Designing a minibinder against fungal cleavage and polyadenylation specificity factor subunit 5

The starting design is a 67-residue minibinder with one helix and three strands, modelled against its target, fungal cleavage and polyadenylation specificity factor subunit 5. All structures and outcomes here are computed, and none has been checked by experiment.

Starting design: GEEELERARQEALEDLEEELEDTDVEIVSIRPSAGSLIGPNLYAFDVELKNKETGKKYEGPVYQEAR

Target: MSNTISLQPLSNFTFSTKESQPEEDPSVAARLQRLTNDYDAKGMRRTVEGVLVVHDHGHPHILMLQIANAFFKLPGHYLSPGEDESLGLKRRLDIQLTMDVNENTLPPGVSASGLSGASLGTDSFDLGGGDWEVGDCLGTWWRPNYETYMYPYTPPHVTKPKECKKLYLIHMPERKVLAVPKNMKLLAIPLFELYDNTARYGPQLAALVTALSKYDFVYL

Here is the predicted structure of the unmutated complex.
């Protein structure tokens, strides 16, 4: 097993804009109620997020979403019961960061129904989905109750955590069009900005610098 | 303590106001999270924001080190 990670340069990626993705819940209270209902029906929520690492002239960067000029988050989402973590993460990355397929965004002569039926292998447009590669888990975080804070371990008194979030390294494709919803910004945050910067990015994101320290980076 | 928590809240508020300067986003509330002291030197706050132009609301955490 190799601890060598090849990083694509940031310049290999094209950034476009797509329509805002609707919020799943209309309020904080609704979000907490849905988490409660989901726990009662389906058990612990499993959330997966992608750590998309690129470089700018030899400086590693993580691609992050920013909402309202304030909140940083990684792309990802919670899974359906029984859903595979790797495949589920690829689907969520595709949903969040891939161009919406409709006639206004297609090359002339290409229909949306044709693309939706196309393999993402050798014969498809590079619209995302099939070219994500999920690497190592870089962190696991547990929500002990219906509250904001998550722990990087299961506290001894918590026997029924409500959510488990895993942060997975993503091996970026050589090139990709990243479509960013209008209600968000996609930022490239250098690792040196994250280092020891829990106050700005929170404990989950700041811890990624240490988690990545085990790799030898090759800057392509 | 409660005094340390309130100092941390005020510092987080000031930092957030600076980040939102020259934007259409305003702070609706900033409240300690349940279990807001999340480490010996770190507080977490639940923040609600609103875009003044569109009326859309956002929520998320911010963090502040104790002094």
């Amino acid at each position: 097993m190799s601890n060598t990670i090849s990083l694509q340069p940031l310049s290999n990626f094209t950034f476009s804009t797509k329509e805002s993705q609707p919020e799943e819940d209309p309020s904080v209270a609704a979000r907490l109620q849905r988490l409660t209902n989901d726990y009662d029906a389906k058990g612990m929520r499993r959330t997966v997020e992608g750590v998309l690492v690129v470089h700018d002239h030899g400086h590693p960067h993580i691609l992050m979403l920013q909402i309202a000029n304030a909140f940083f988050k990684l792309p990802g989402h919670y899974l359906s019961p029984g859903e595979d973590e790797s495949l589920g993460l690829k689907r969520r990355l595709d949903i969040q960061l891939t161009m919406d397929v409709n006639e206004n965004t297609l090359p002339p002569g290409v229909s949306a129904s044709g693309l939706s039926g196309a393999s993402l292998g050798t014969d498809s447009f590079d619209l995302g989905g099939g070219d994500w590669e999920v690497g190592d888990c870089l962190g696991t975080w547990w929500r002990p109750n219906y509250e904001t804070y998550m722990y990087p371990y299961t506290p001894p008194h918590v026997t029924k955590p409500k959510e488990c979030k895993k942060l997975y390294l993503i091996h970026m494709p050589e090139r990709k069009v990243l479509a960013v919803p209008k209600n968000m910004k996609l930022l490239a945050i250098p690792l040196f900005e994250l280092y020891d910067n829990t106050a700005r990015y929170g404990p989950q994101l700041a811890a990624l610098v240490t988690a990545l320290s085990k790799y030898d980076f090759v800057y392509l | 303590g409660e005094e340390e928590l309130e100092r941390a809240r005020q510092e987080a508020l000031e930092d957030l106001e600076e980040e939102l300067e020259d934007t259409d986003v305003e702070i609706v509330s900033i409240r300690p999270s349940a279990g807001s002291l999340i480490g010996p030197n770190l507080y977490a706050f639940d923040v609600e924001l609103k875009n003044k132009e569109t009326g859309k609301k956002y929520e998320g955490p911010v963090y502040q080190e104790a002094r």

The binder's strands make most of the contact. Its Val25, Val47, Leu49 and Tyr58 gather around target Ile67, Ala68 and Phe71, while its Leu42 and Tyr63 lie along the helical target segment from Thr198 to Pro203. Binder Ile38 and Asp46 meet the target loop holding Thr148 and Tyr149. Salt bridges join binder Glu19 and Glu59 to target Arg200 and Arg31, respectively. Each round makes replacements in the working design, the best binder so far.

Round 1. Binder Val25, on the first strand, rests against target Ala68. What does V25E do?

Prediction: The replacement is favored and enters the working design. Glu25 keeps the Ala68 contact and hydrogen-bonds to target Asn69, so a longer polar side chain may suit this loop. Binder Glu59 also gains contact with target Ser27 and loses its salt bridge to Arg31.

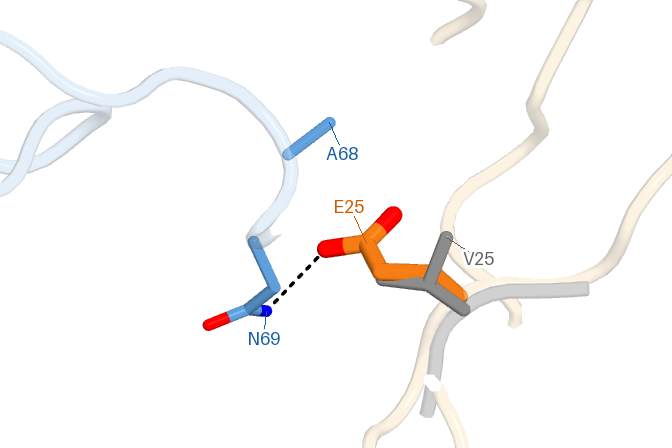
V25E beside target Ala68 and Asn69, with the old side chain gray, the new one orange and target residues blue. In every panel, a dashed line is a polar contact in that particular model; the description keeps to bonds found in a majority of the models.

Round 2. In a binder loop, Ile38 lies against target Tyr149 and forms a backbone hydrogen bond with it. How does I38V fare?

Prediction: It is expected to be harmless, but is not kept. Valine preserves both interactions, suggesting that isoleucine's extra carbon adds little.

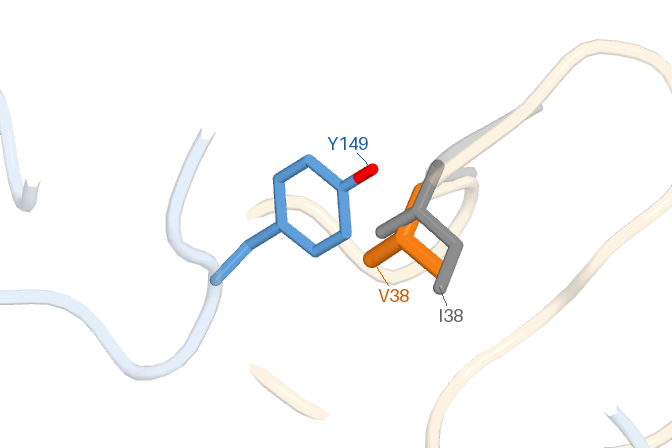
I38V next to target Tyr149.

Round 3. Binder Tyr63, on the third strand, covers target Ala199, Gly202 and Pro203. What follows from Y63E?

Prediction: The calculation strongly disfavors it, and Tyr63 stays. No reliable binding pose emerges. A flat ring fits well over small residues and proline, whereas a carboxylate would probably shed water there with little compensation.

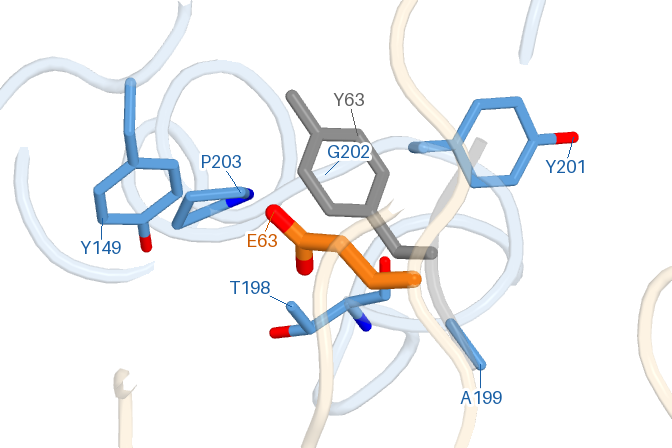
Y63E with target residues including Ala199, Gly202 and Pro203.

Round 4. Binder Glu25 touches target Ala68 and hydrogen-bonds to Asn69, while binder Glu65, on the third strand, grazes target Ala199. What happens with E25Q and E65Q together?

Prediction: The pair comes out neutral and is set aside. Gln25 touches only Ala68, and Gln65 still grazes Ala199. Neither negative charge appears essential, nor does the bond to Asn69.

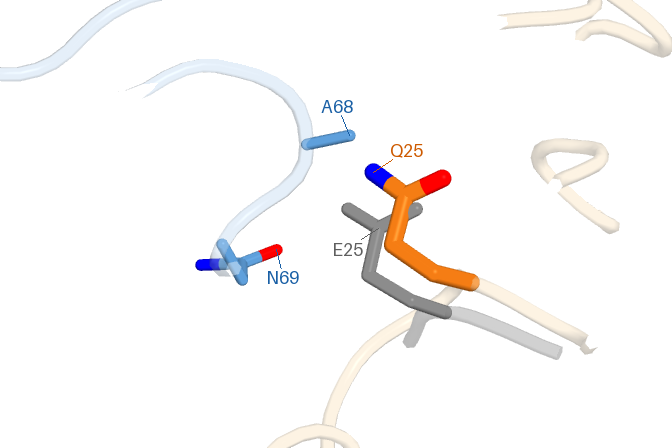
E25Q beside target Ala68 and Asn69.

Round 5. Binder Leu49, on the second strand, sits against target Phe71. What is the effect of L49F?

Prediction: This is predicted to be harmful, so leucine remains. The binder can no longer be placed with confidence. Both side chains are hydrophobic, which points to the ring's bulk or rigidity as the likely problem.

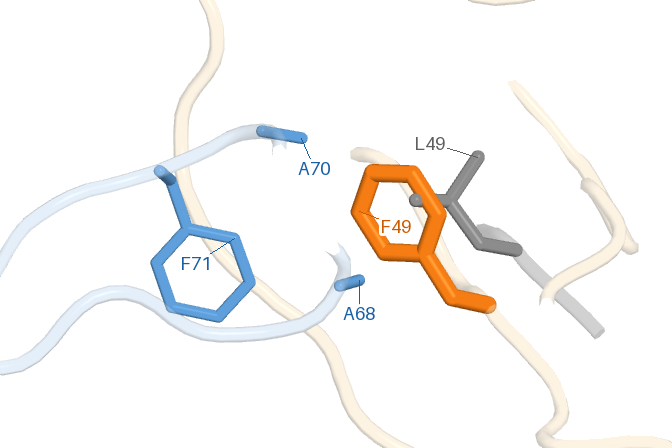
L49F with target Ala68, Ala70 and Phe71.

Round 6. Glu19, on the binder's helix, forms a salt bridge with target Arg200. How does E19K compare?

Prediction: The charge reversal is computed to be harmless, though it is not adopted. Lys19 sits near the similarly charged Arg200, binder Ala34 gains contact with target Glu147, and binder Glu25 lets go of target Asn69. The salt bridge may be worth little, as is common where water screens charges.

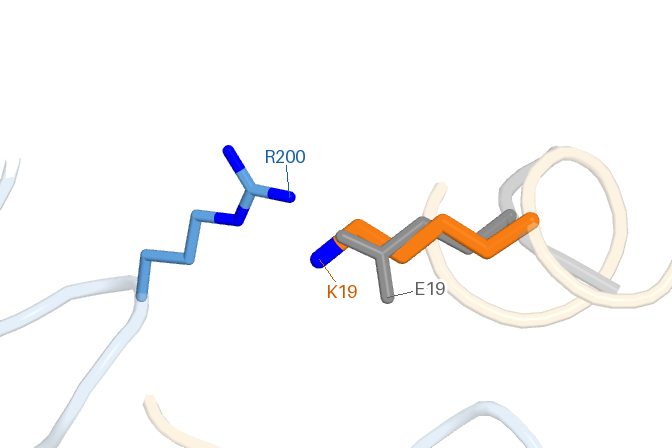
E19K near target Arg200.

Round 7. In the binder's loop, Ala34 brushes target Glu147, and Ile38 holds target Tyr149 through packing and a backbone hydrogen bond. What do A34Y and I38S do?

Prediction: Together they make little difference, and neither is kept. Tyr34 only skims target Glu147 and Thr148, and Ser38 has no lasting contact. Binder Ala44 now meets Tyr149, perhaps offsetting the loss.

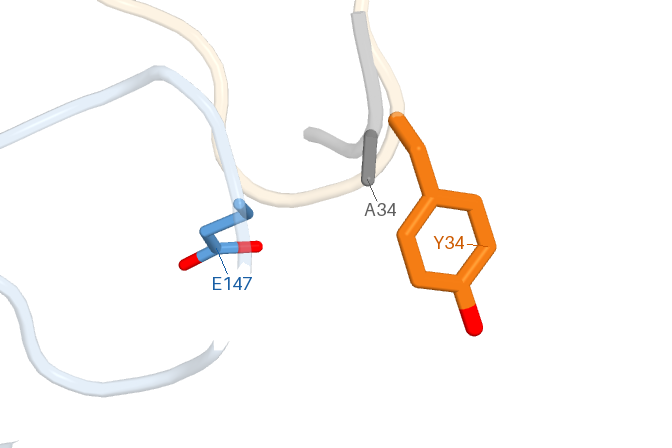
A34Y near target Glu147.

Round 8. Binder Tyr63 lies across target Ala199, Gly202 and Pro203. What comes of Y63V?

Prediction: Valine is disfavored, and the working design keeps tyrosine. Val63 makes only glancing contact with those residues and target Thr198. Nonpolar character alone seems insufficient without the ring's reach and breadth.

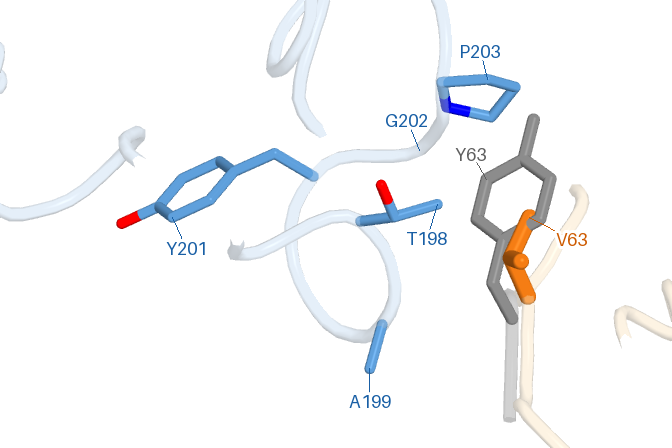
Y63V with target Thr198, Ala199, Tyr201, Gly202 and Pro203.

Round 9. Binder Glu19 pairs with target Arg200, and binder Leu49 contacts target Phe71. How do E19D and L49P fare together?

Prediction: The pair is predicted to be very harmful and is dropped. There is no dependable pose to inspect. Proline is the likelier cause, since it lacks the backbone NH used in strand pairing and position 19 tolerates lysine, but this round does not separate the two.

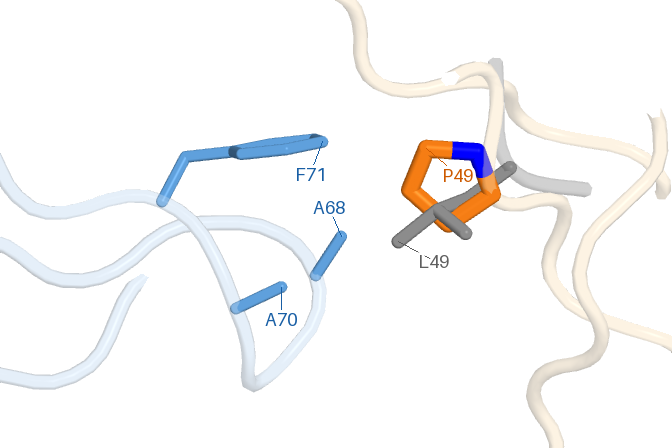
L49P laid onto the earlier design's pose, with target Ala68, Ala70 and Phe71.

Round 10. Binder Glu25 meets target Ala68 and Asn69, hydrogen-bonding to the latter. What does E25R do?

Prediction: Arginine is strongly disfavored, so Glu25 stays. The binder's placement becomes uncertain. Since glutamine is tolerated, arginine's size or positive charge is a more plausible cause than loss of the acid.

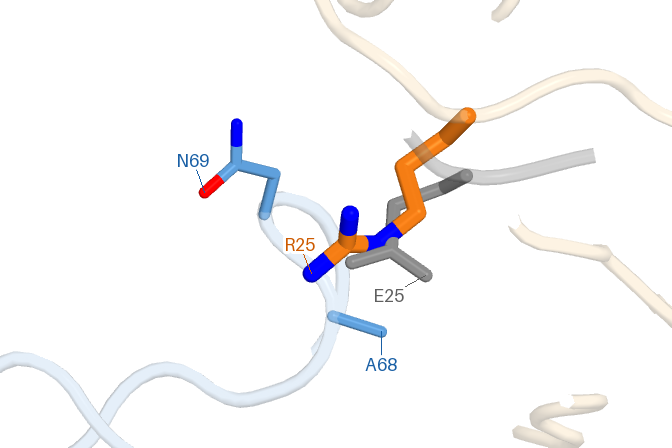
E25R beside target Ala68 and Asn69.

Round 11. Binder Leu49 rests on target Phe71, and binder Tyr63 on target Ala199, Gly202 and Pro203. What follows from L49E with Y63K?

Prediction: The calculation finds the combination very harmful, and it is discarded. No convincing pose is found. Both replacements bring charge to largely nonpolar patches, which probably explains the loss, though their separate shares are unknown.

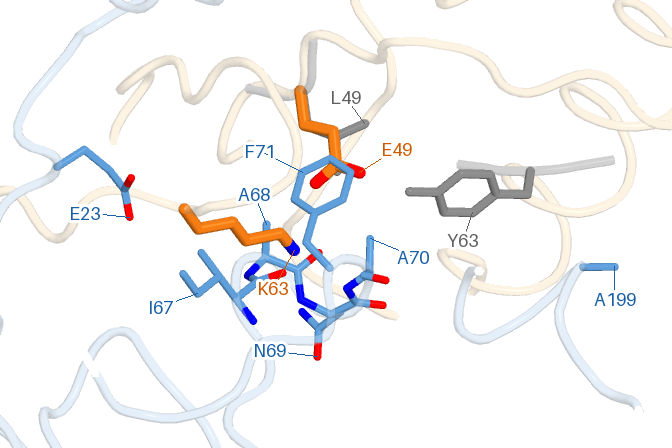
Y63K and L49E laid onto the earlier design's pose, with target residues including Ala68, Phe71 and Ala199.

Round 12. Binder Ile38 has side-chain contact and a backbone hydrogen bond with target Tyr149. How does I38F compare?

Prediction: It is neither favored nor disfavored, and Ile38 remains. Phe38 touches target Tyr149 and Pro203 but lacks the backbone bond, and binder Glu25 loses target Asn69. Taken with the valine and serine results, this suggests a permissive position.

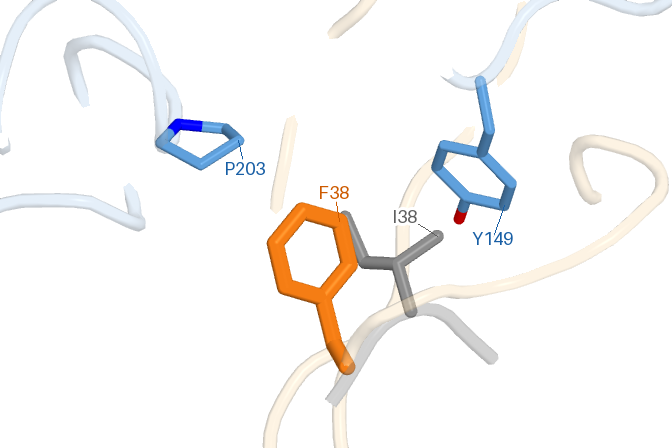
I38F with target Tyr149 and Pro203.

Round 13. Binder Lys57, on the third strand, has no consistent contact with the target. What is the effect of K57R?

Prediction: No real change is expected, and lysine is retained. Arg57 just reaches target Glu23 and Pro26, probably too lightly to matter. Binder Ala34 meets target Glu147 and binder Glu59 regains its bridge to target Arg31, while binder Glu25 parts from target Asn69.

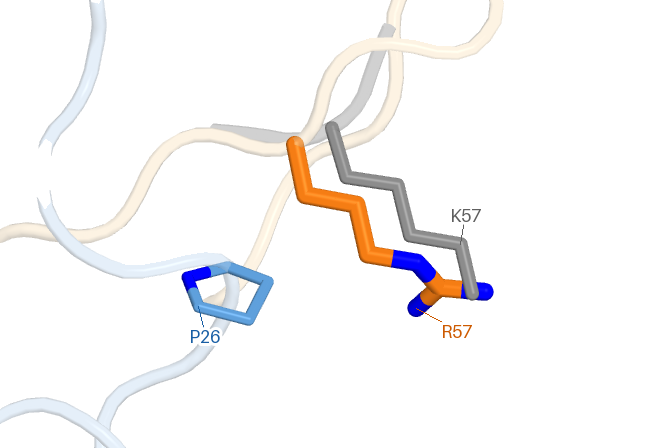
K57R near target Pro26.

Round 14. Leu20, on the binder's helix, leans on target Asn69, while binder Lys57 has no steady partner. What happens with L20H and K57A?

Prediction: The pair is predicted to be harmless and is not carried forward. His20 keeps the Asn69 contact and hydrogen-bonds to the backbone of target Ala68, while Ala57 stays unengaged. Gains and losses elsewhere may cancel: binder Glu59 bridges to target Arg31, for example, as binder Glu19 loses its bridge to target Arg200.

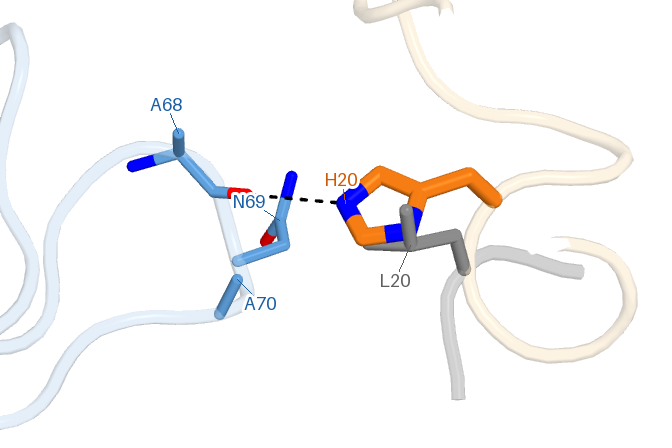
L20H with target Ala68, Asn69 and Ala70.

Round 15. Binder Asp46, on the second strand, hydrogen-bonds to target Thr148. How does D46E fare?

Prediction: The calculation is indifferent, so Asp46 stays. Glu46 makes the same bond, suggesting that the site accommodates either length of acid.

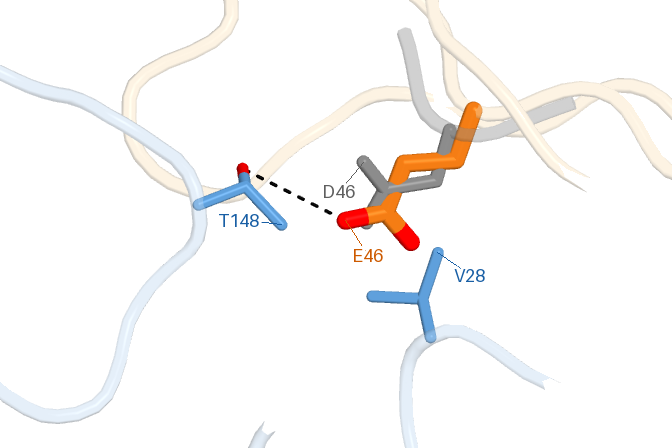
D46E with target Val28 and Thr148.

Round 16. Binder Glu59, on the third strand, touches target Ser27 and Val28 and hydrogen-bonds to the Val28 backbone. What comes of E59A?

Prediction: Alanine is strongly favored and joins the working design. Ala59 keeps the Ser27 contact and makes a backbone hydrogen bond with target Arg31. Binder Glu48 now reaches target Ser27, and binder Lys57 meets target Pro26. Removing a long charged side chain probably lets these strands settle closer to the target.

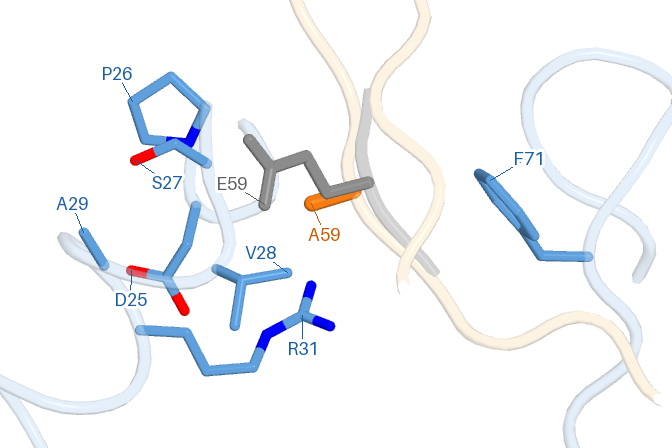
E59A with target residues including Pro26, Ser27, Val28 and Arg31.

Round 17. Gly35, in the binder's loop, has no stable target contact, and binder Lys57 now rests on target Pro26. What do G35P and K57R do?

Prediction: The pair is predicted to be helpful, and both are kept. Pro35 lies against target Tyr149, and Arg57 stays on Pro26. Binder Ser33, Ala34 and Glu65 settle against target Thr148, Glu147 and Ala199, respectively. Proline may stiffen the loop in a useful shape, but credit is uncertain because the neutral result for K57R alone predates Ala59.

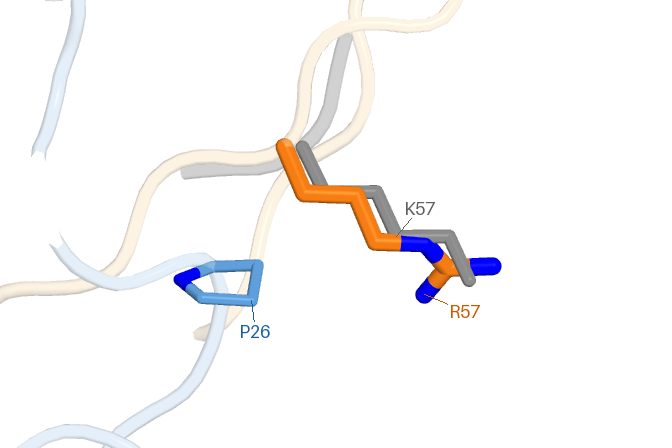
K57R beside target Pro26.

Round 18. Binder Glu19 still forms its salt bridge with target Arg200. How does E19Q compare?

Prediction: The replacement is computed to be harmless, and the working design is unchanged. Gln19 hydrogen-bonds to the backbone of target Asn69 instead, and binder Ser33 loses target Thr148. Again the salt bridge appears dispensable.

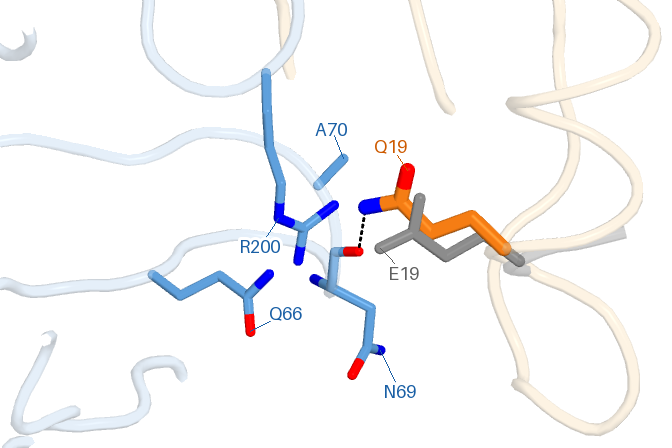
E19Q with target Gln66, Asn69, Ala70 and Arg200.

The best design overall carries V25E, G35P, K57R and E59A. The calculation strongly favors it over the start and models its interface with confidence.

Final design: GEEELERARQEALEDLEEELEDTDEEIVSIRPSAPSLIGPNLYAFDVELKNKETGKRYAGPVYQEAR

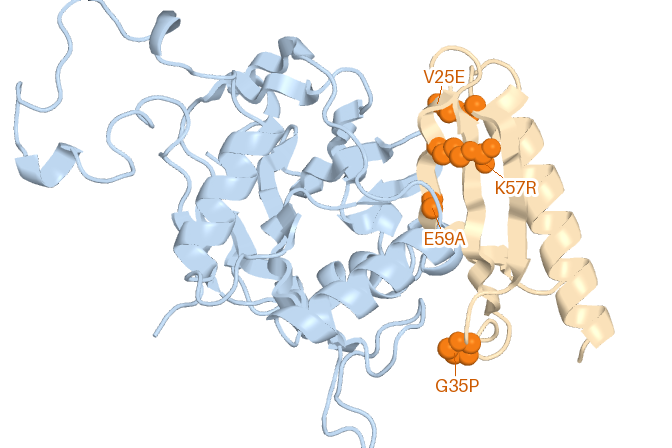
The whole final complex, with the target pale blue, the binder pale orange and side chains that differ from the start as orange spheres.

The predictions favor a binder with two nonpolar anchors: a broad ring at position 63, here tyrosine, over target Ala199, Gly202 and Pro203, and leucine at 49 against target Phe71. They also favor a small residue, alanine, at binder position 59 near target Ser27 and Arg31, and glutamate or probably glutamine at binder position 25 beside target Ala68. Binder Pro35 and Arg57 are favored as a pair, contacting target Tyr149 and Pro26. Binder positions 19 and 38 accept varied side chains, and 46 takes either acid.

The choices to avoid, on these predictions, are a charged or short side chain at binder position 63, arginine at 25, and phenylalanine at 49, where proline and glutamate are also suspect. Close fit appears to matter more to this target than salt bridges do.